User: The target is a bacterial PPOX class F420-dependent oxidoreductase of the TIGR03668 family: MPPALSPETVEDRLRHWPVARLATLRDSGAAHLVPVVFHWEGSRLWIPVDGKPKRDRELERVRNIERDPRATLLVDAYGDDWAALWWIHLEGRATIRRDEASEDFGDAAEGLRRKYPQYQDVPLFRGVPTLIEITPERQTSWCARDGSSGGSEGANATDPPNGGQGRAETEDE

The starting minibinder is: NLEKYSDKFKRLYRRLERKYGDSDDDDAFMMFFIMFTDFLRNTPVITDEAFEKFKDKFNETFGISDDDDD

This is the structural model for those sequences.
Amino acid sequence: MPPALSPETVEDRLRHWPVARLATLRDSGAAHLVPVVFHWEGSRLWIPVDGKPKRDRELERVRNIERDPRATLLVDAYGDDWAALWWIHLEGRATIRRDEASEDFGDAAEGLRRKYPQYQDVPLFRGVPTLIEITPERQTSWCARDGSSGGSEGANATDPPNGGQGRAETEDE
Amino acid sequence: NLEKYSDKFKRLYRRLERKYGDSDDDDAFMMFFIMFTDFLRNTPVITDEAFEKFKDKFNETFGISDDDDD
Repeated sequence: MPPALSPETVEDRLRHWPVARLATLRDSGAAHLVPVVFHWEGSRLWIPVDGKPKRDRELERVRNIERDPRATLLVDAYGDDWAALWWIHLEGRATIRRDEASEDFGDAAEGLRRKYPQYQDVPLFRGVPTLIEITPERQTSWCARDGSSGGSEGANATDPPNGGQGRAETEDE
Repeated sequence: NLEKYSDKFKRLYRRLERKYGDSDDDDAFMMFFIMFTDFLRNTPVITDEAFEKFKDKFNETFGISDDDDD
């Protein structure tokens, strides 16, 4: 069987997993990579832009997307229990949204507040409300043989994305 | 049971905002949010002891004193 997640598992993890990695393209062509929180509503993925643009770093991901909308998101489980490792790779196009009055902006903000209850105590937006909207164009995934299990203790901290092929532990001989 | 500790978390956020809100660097706020996220995921039932451990980590990480720093 191919070591990919079922569509149902991908959907579940996009809805519930707390942190992902967002890659955007610098003007130089180099990658800019940051941790993000996100809301998946079934067809689009929404990322809040945290804080006011005070340094080039905060403006950088927005500037990158406005110049080149290609964006990649990695959602993954890392830990010592190698049987519980998985990742989801989404490639798509990003749009910067500041249209606070639109229905889908409001729905996305509500979804973020629902997913992250800490937004009861900290603000979702510290400046002009801004969301990154990602429309996926390509999705791939990988899981260990028993990727439905939660992370638990493992023996070796080797990163499974570097290992790619999951031929380990297939049979006893 | 986050609601029972909401005022306490709001106080931590206000201290962070007072110290870092005028700085040129928003990394402190992202760090706090990630710590808060991790705490909530690993602490399904929040107790006073768990909150005090989080507060101790908060104070150490952000250089904030228990002695009433604003």

Where do they meet?

Expert: The binder's first helix lies along target Pro117 and Asp121 to Pro123. Its second covers Pro18, Pro35, Val37, Tyr116, Gln118 and Tyr119, and the acidic loop between them reaches target Arg126. All structures and binding changes here are computed by a model, not measured.

User: Each candidate mutates the best design so far, and I'll give the old binder residues' partners on the target. First come Lys10Asn and Phe29Glu, where Lys10 rests on Asp121 and Phe29 on Arg126. What happens?

Expert: Computed binding goes down sharply, and no reliable pose emerges. Losing packing at either position could be responsible.

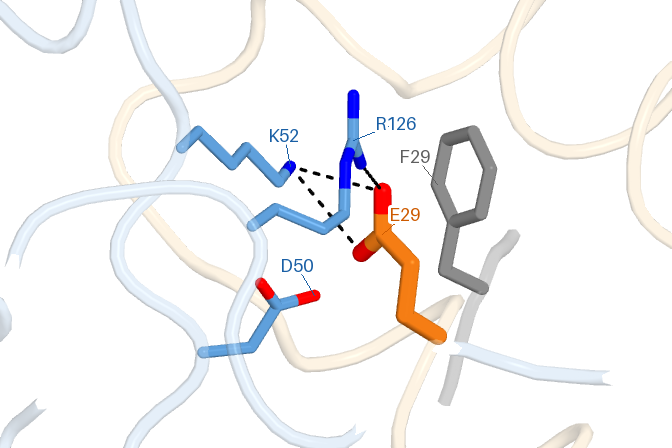
Phe29Glu near target Asp50, Lys52 and Arg126, with the old side chain gray, the new orange and target residues blue. Dashes in these pictures mark polar contacts in a single prediction; the description keeps to bonds found in a majority of the models.

User: What about Leu2Arg, Leu16Phe and Thr37Asp? Leu2 touches Pro117, Leu16 has no steady partner, and Thr37 contacts Pro18 and hydrogen-bonds to Gln118.

Expert: The set is predicted to be helpful and is carried forward. Arg2 hydrogen-bonds to target Gln120 and forms a salt bridge with Asp121. Phe16 grazes Arg126, while Asp37 keeps the Gln118 bond and meets Tyr116. Binder Glu17, Asp26 and Asp27 gain bridges to Arg126, Lys52 and Arg61, respectively, so better charge pairing is a plausible reason.

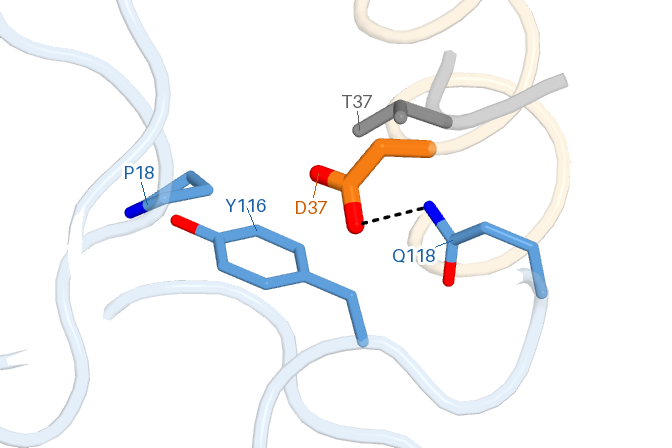
Thr37Asp beside target Pro18, Tyr116 and Gln118.

User: Next are Lys10Phe, Phe16Tyr, Met31Phe and Phe33Tyr. Lys10 meets Asp121, Phe16 and Met31 brush Arg126 and Pro35, and Phe33 nestles against Val37, Tyr116, Gln118 and Tyr119.

Expert: This ranks far worse, with no trustworthy pose. Burying a hydroxyl at binder position 33 might be costly, though the mutations cannot be separated.

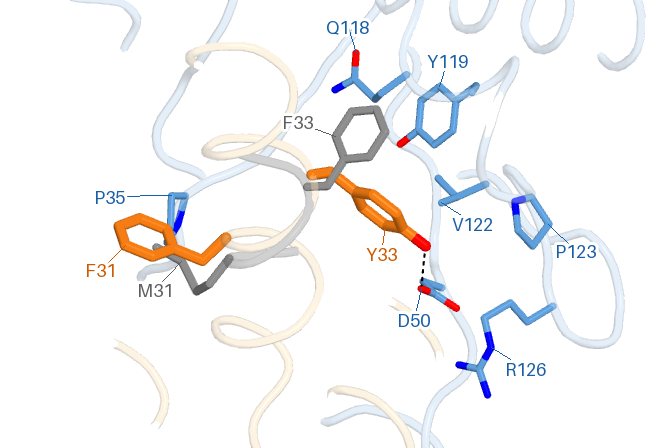
Phe33Tyr and Met31Phe with target Pro35, Gln118, Tyr119 and Val122.

User: And Asp26Leu with Met30Phe? Asp26 pairs with Lys52 and touches Leu59; Met30 lies on Val36 and Val37.

Expert: They are computed to be unfavorable. Leu26 keeps Leu59 but cannot form a salt bridge, and binder Asp27 loses Arg61. Phe30 shifts to target Val19, Pro35 and Val36. The new packing apparently cannot repay the lost charge pairs.

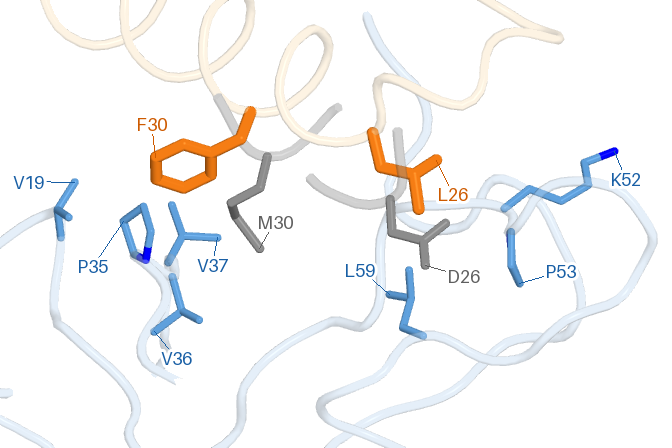
Met30Phe and Asp26Leu among target Val19, Pro35, Val36, Lys52 and Leu59.

User: How do Ser23Met and Phe36Ile fare? Ser23 skims Lys52, and Phe36 spans Gln118 and Val122.

Expert: Computed binding goes down. Met23 gains a backbone hydrogen bond to target Lys54, but Ile36 retains only Gln118, and binder Asp26 loses Lys52. Isoleucine may lack the reach for Val122.

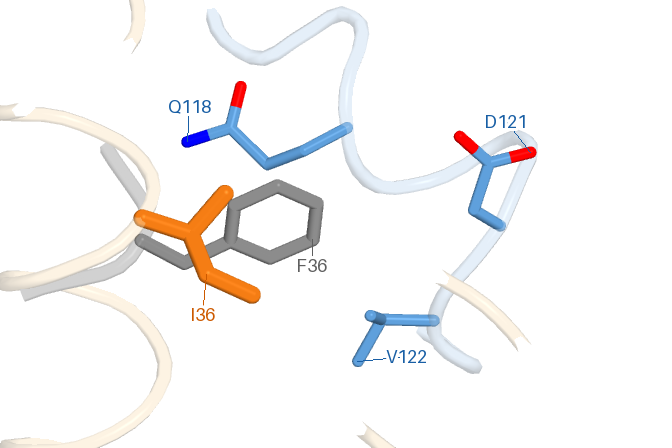
Phe36Ile beside target Gln118, Asp121 and Val122.

User: Consider Asp7Lys, Phe29Tyr and Met30Glu. Asp7 has no steady partner, Phe29 contacts Asp50, Val122 and Arg126, and Met30 covers Val36 and Val37.

Expert: The combination is predicted to be very harmful. Lys7 stays free, and Tyr29 adds a hydrogen bond to the target's Pro123 backbone. Glu30 leaves the valines for Arg61, so uncovering that hydrophobic patch is a likely cost.

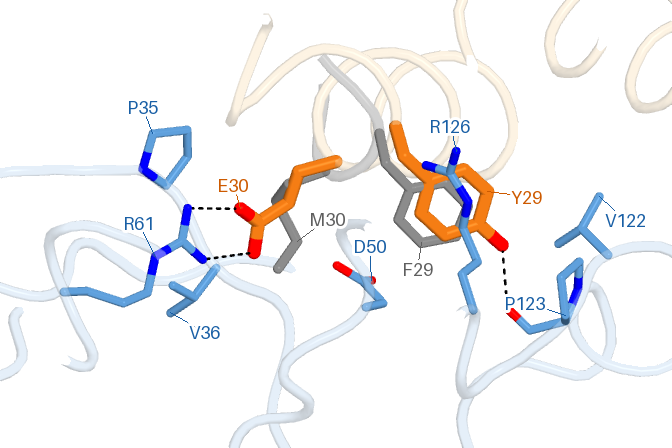
Phe29Tyr and Met30Glu near target Val36, Arg61 and Pro123.

User: What of Tyr13Phe and Phe36His? Tyr13 lies across Val122, Pro123 and Arg126, and Phe36 on Gln118 and Val122.

Expert: The candidate ranks worse. Phe13 keeps the same partners, whereas the more polar His36 loses Val122, again suggesting that this contact matters.

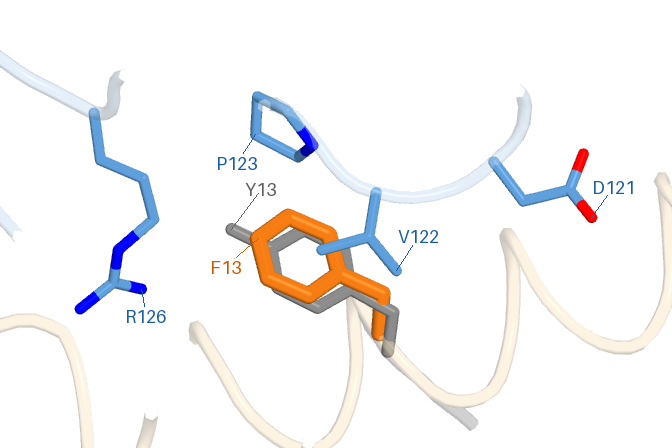
Tyr13Phe against target Val122, Pro123 and Arg126.

User: Take Phe9Leu, Asp26Ser, Leu40Arg and Arg41Ala. Phe9 touches Asp121, Asp26 meets Lys52 and Leu59, Leu40 rests on Gln118, and Arg41 on Pro18.

Expert: Computed binding drops steeply, and the model cannot place the binder with confidence. Packing and charge change together, leaving the cause unclear.

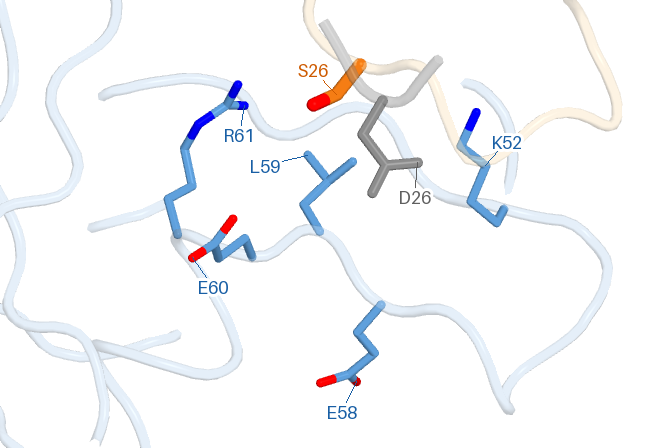
Asp26Ser laid onto the earlier design's pose, near target Lys52, Leu59 and Arg61.

User: Now Tyr13Arg, Asp26Glu, Phe32Tyr and Phe33Trp? Tyr13 and Phe32 share Val122, Asp26 pairs with Lys52, and Phe33 sits by Val37 and Tyr119.

Expert: These are computed to be highly unfavorable, without a dependable pose. Trp33 may be too bulky, and Arg13 could repel target Arg126.

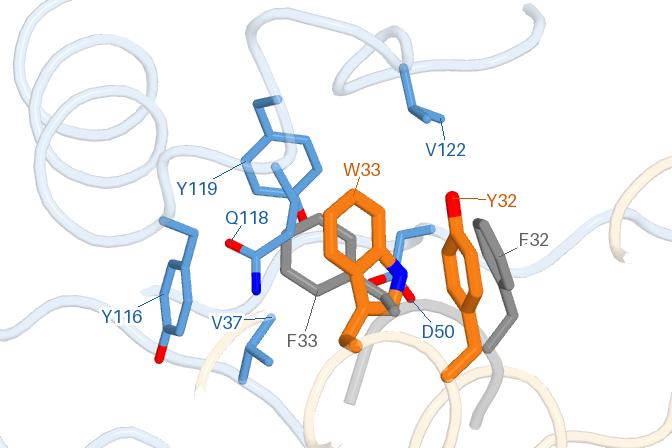
Phe33Trp and Phe32Tyr near target Val37, Tyr119 and Val122.

User: How about Glu17Asp, Ser23Glu and Arg41Tyr? Glu17 bridges to Arg126, Ser23 brushes Lys52, and Arg41 lies on Pro18.

Expert: They rank much worse. Asp17 switches to target Lys52, which binder Asp26 loses. Glu23 only grazes Lys54, and Tyr41 leaves Pro18 for Asn162. That glycine-rich target tail is probably a poor anchor.

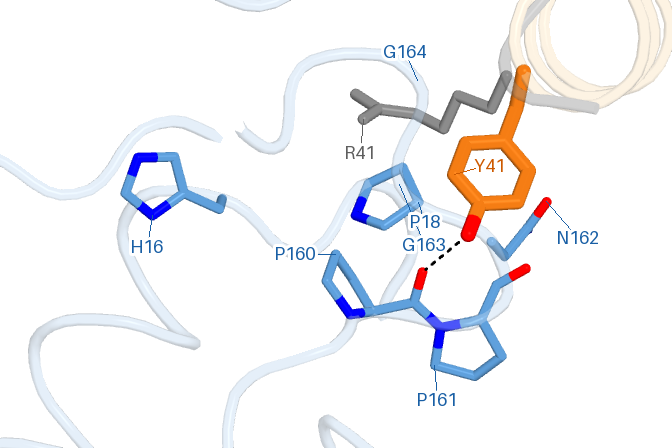
Arg41Tyr with target His16, Pro18 and Asn162.

User: And Arg2Tyr with Phe32Tyr? Arg2 engages Gln120 and Asp121, while Phe32 touches Val122.

Expert: The pair is predicted to be strongly harmful. Tyr32 keeps Val122, and Tyr2 still touches Gln120 and hydrogen-bonds to Asp121. Losing the Asp121 salt bridge may matter, though binder Asp26, Phe36 and Asp37 also lose contacts.

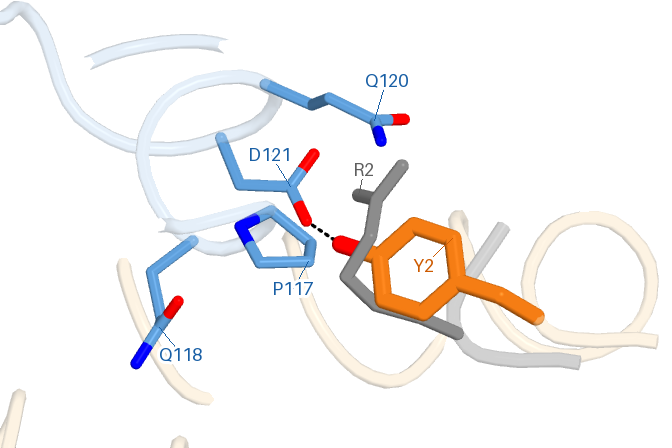
Arg2Tyr beside target Gln120 and Asp121.

User: Next come Glu17Asp, Met31Gln, Phe36Met and Val45Glu. Glu17 pairs with Arg126, Met31 skims Pro35, Phe36 spans Gln118 and Val122, and Val45 has no steady partner.

Expert: Computed binding goes up, making this the best design so far. Asp17 holds Arg126 this time, and flexible Met36 keeps both partners, unlike isoleucine or histidine. Gln31 and Glu45 make no lasting contact. Binder Tyr20 gains a backbone hydrogen bond to Lys52, Ser23 gains one to Arg55, and Asp26 trades Lys52 for Arg55. This loop rearrangement may help, but no single mutation can be credited.

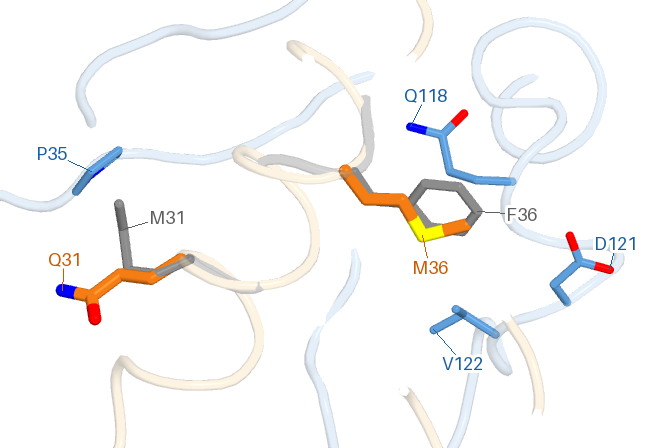
Phe36Met and Met31Gln near target Pro35, Gln118 and Val122.

User: What do Asp26Gln and Arg41Phe do? Asp26 now bridges to Arg55 and Arg57 and contacts Leu59 through Arg61; Arg41 rests on Pro18.

Expert: The result ranks far worse, and the pose moves. Gln26 lies on target Asp50, Gly51 and Leu59 without salt bridges, while Phe41 merely brushes the target's tail. Both anchors seem to be lost.

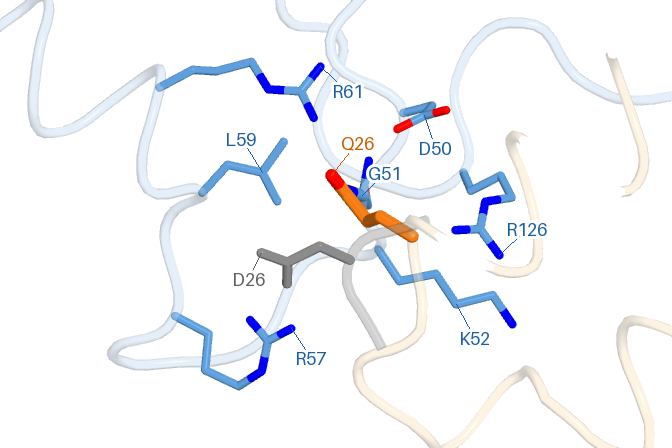
Asp26Gln among target Asp50, Gly51, Arg57 and Leu59.

User: Consider Phe9Thr, Tyr20Phe, Asp25Asn and Asp27Glu. Phe9 touches Asp121, Tyr20 and Asp25 make backbone hydrogen bonds with Lys52, and Asp27 pairs with Arg61.

Expert: Computed binding falls a long way. Thr9 keeps Asp121, but Phe20 and Asn25 disengage, and Glu27 only grazes Val34. Binder Asp17 also loses Arg126. The loop appears to need exact geometry as well as charge.

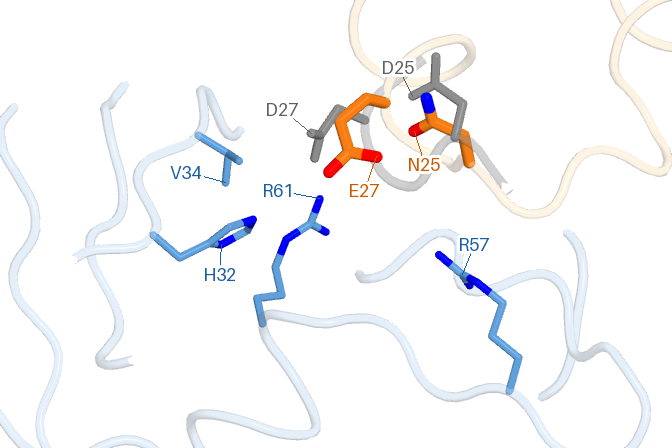
Asp27Glu and Asp25Asn near target Val34, Arg57 and Arg61.

User: What about Ser6Tyr, Asp25Gly, Phe33Val and Ile34Trp? Ser6 hydrogen-bonds to Asp121, Asp25 to Lys52, Phe33 sits by Val37 and Tyr119, and Ile34 covers Val19 and Pro35.

Expert: They are predicted to be very harmful, leaving no credible pose. Tyr6 and Trp34 might crowd the interface, or Val33 might leave a gap.

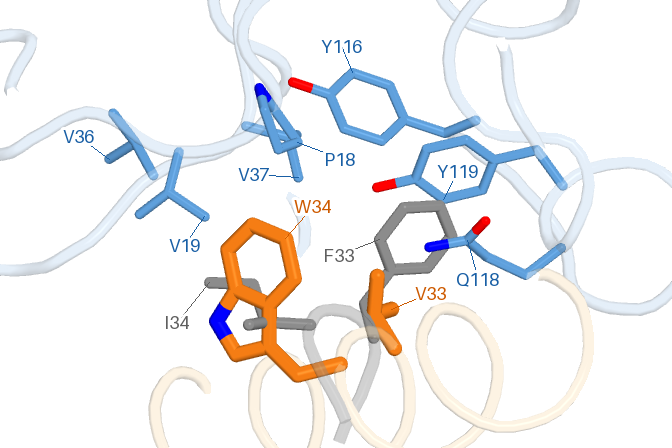
Phe33Val and Ile34Trp near target Val19, Val37 and Tyr119.

User: And Ser6Ala, Gly21Ile, Asp26Ser and Phe32Gly? Ser6 bonds to Asp121, Gly21 makes a backbone bond with Arg126, Asp26 bridges to Arg55 and Arg57, and Phe32 skims Val122.

Expert: This candidate ranks much worse. Ala6, Ile21 and Ser26 keep only glancing contacts, and Gly32 has no steady one. The lost polar bonds probably contribute, and glycine may destabilize the binder's helix.

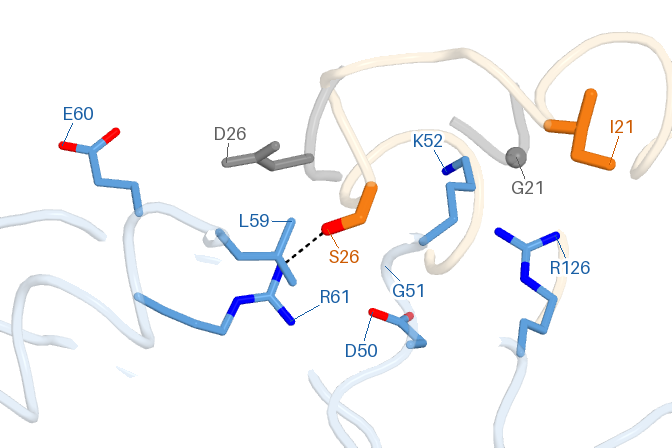
Asp26Ser and Gly21Ile near target Lys52, Leu59, Arg61 and Arg126.

User: How do Lys10Asp, Asp27Glu and Phe29Met fare? Lys10 touches Asp121, Asp27 pairs with Arg61, and Phe29 lies on Asp50 and Val122.

Expert: They are computed to be strongly unfavorable, and the pose is uncertain. Repulsion between binder Asp10 and target Asp121 is one possibility.

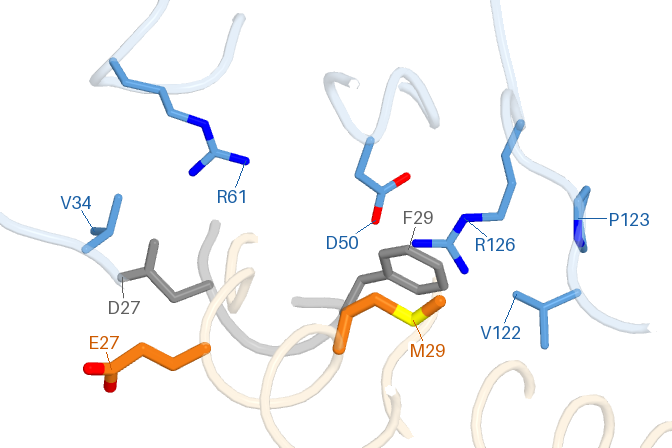
Phe29Met and Asp27Glu near target Asp50, Arg61 and Val122.

User: What about Phe33Ile with Ile64Val? Phe33 contacts Val37, Tyr116, Gln118 and Tyr119, while Ile64 has no steady partner.

Expert: The pair is predicted to be helpful and is kept. Ile33 exchanges Tyr116 for Val122 and adds a backbone hydrogen bond to Gln118. Binder Phe32 regains Val122, and Asp26 returns from Arg55 to Lys52. Val64 stays free, so a snugger fit at position 33 is the likelier explanation.

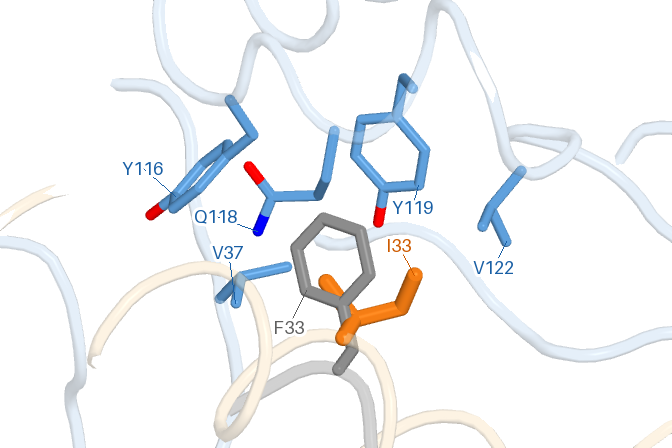
Phe33Ile among target Val37, Gln118, Tyr119 and Val122.

User: Which design is best overall?

Expert: That last one, which ranks far better than the start and has a confidently predicted interface. It carries Leu2Arg, Leu16Phe, Glu17Asp, Met31Gln, Phe33Ile, Phe36Met, Thr37Asp, Val45Glu and Ile64Val.

Its sequence is: NREKYSDKFKRLYRRFDRKYGDSDDDDAFMQFIIMMDDFLRNTPEITDEAFEKFKDKFNETFGVSDDDDD

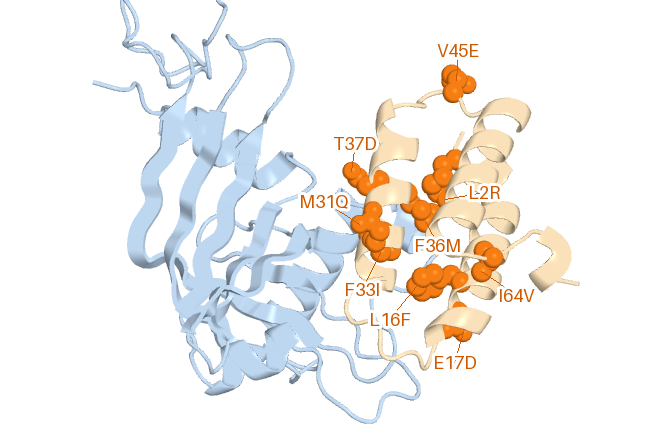
The whole final complex, target pale blue and binder pale orange, with side chains that differ from the start as orange spheres.

User: So what does this target want?

Expert: The predictions favor a hydrophobic center with matched charges around it. Binder Met30, Ile33 and Ile34 cover target Val19, Pro35 to Val37 and Tyr119, while binder Tyr13, Phe29, Phe32 and Met36 surround Val122. Target Asp121 suits the binder's positive Arg2 and Lys10 and its small, hydrogen-bonding Ser6. Binder Asp17, Asp24, Asp26 and Asp27 supply short acidic side chains for target Arg126, Arg57, Lys52 and Arg61, respectively.

The predictions disfavor replacing binder Lys10, Asp26, Phe29 or Arg41, lengthening Asp27, putting charge at position 30, enlarging position 33 or shrinking it to valine, and losing position 36's reach to target Val122. Since mutations always come in groups, each of these preferences is an inference.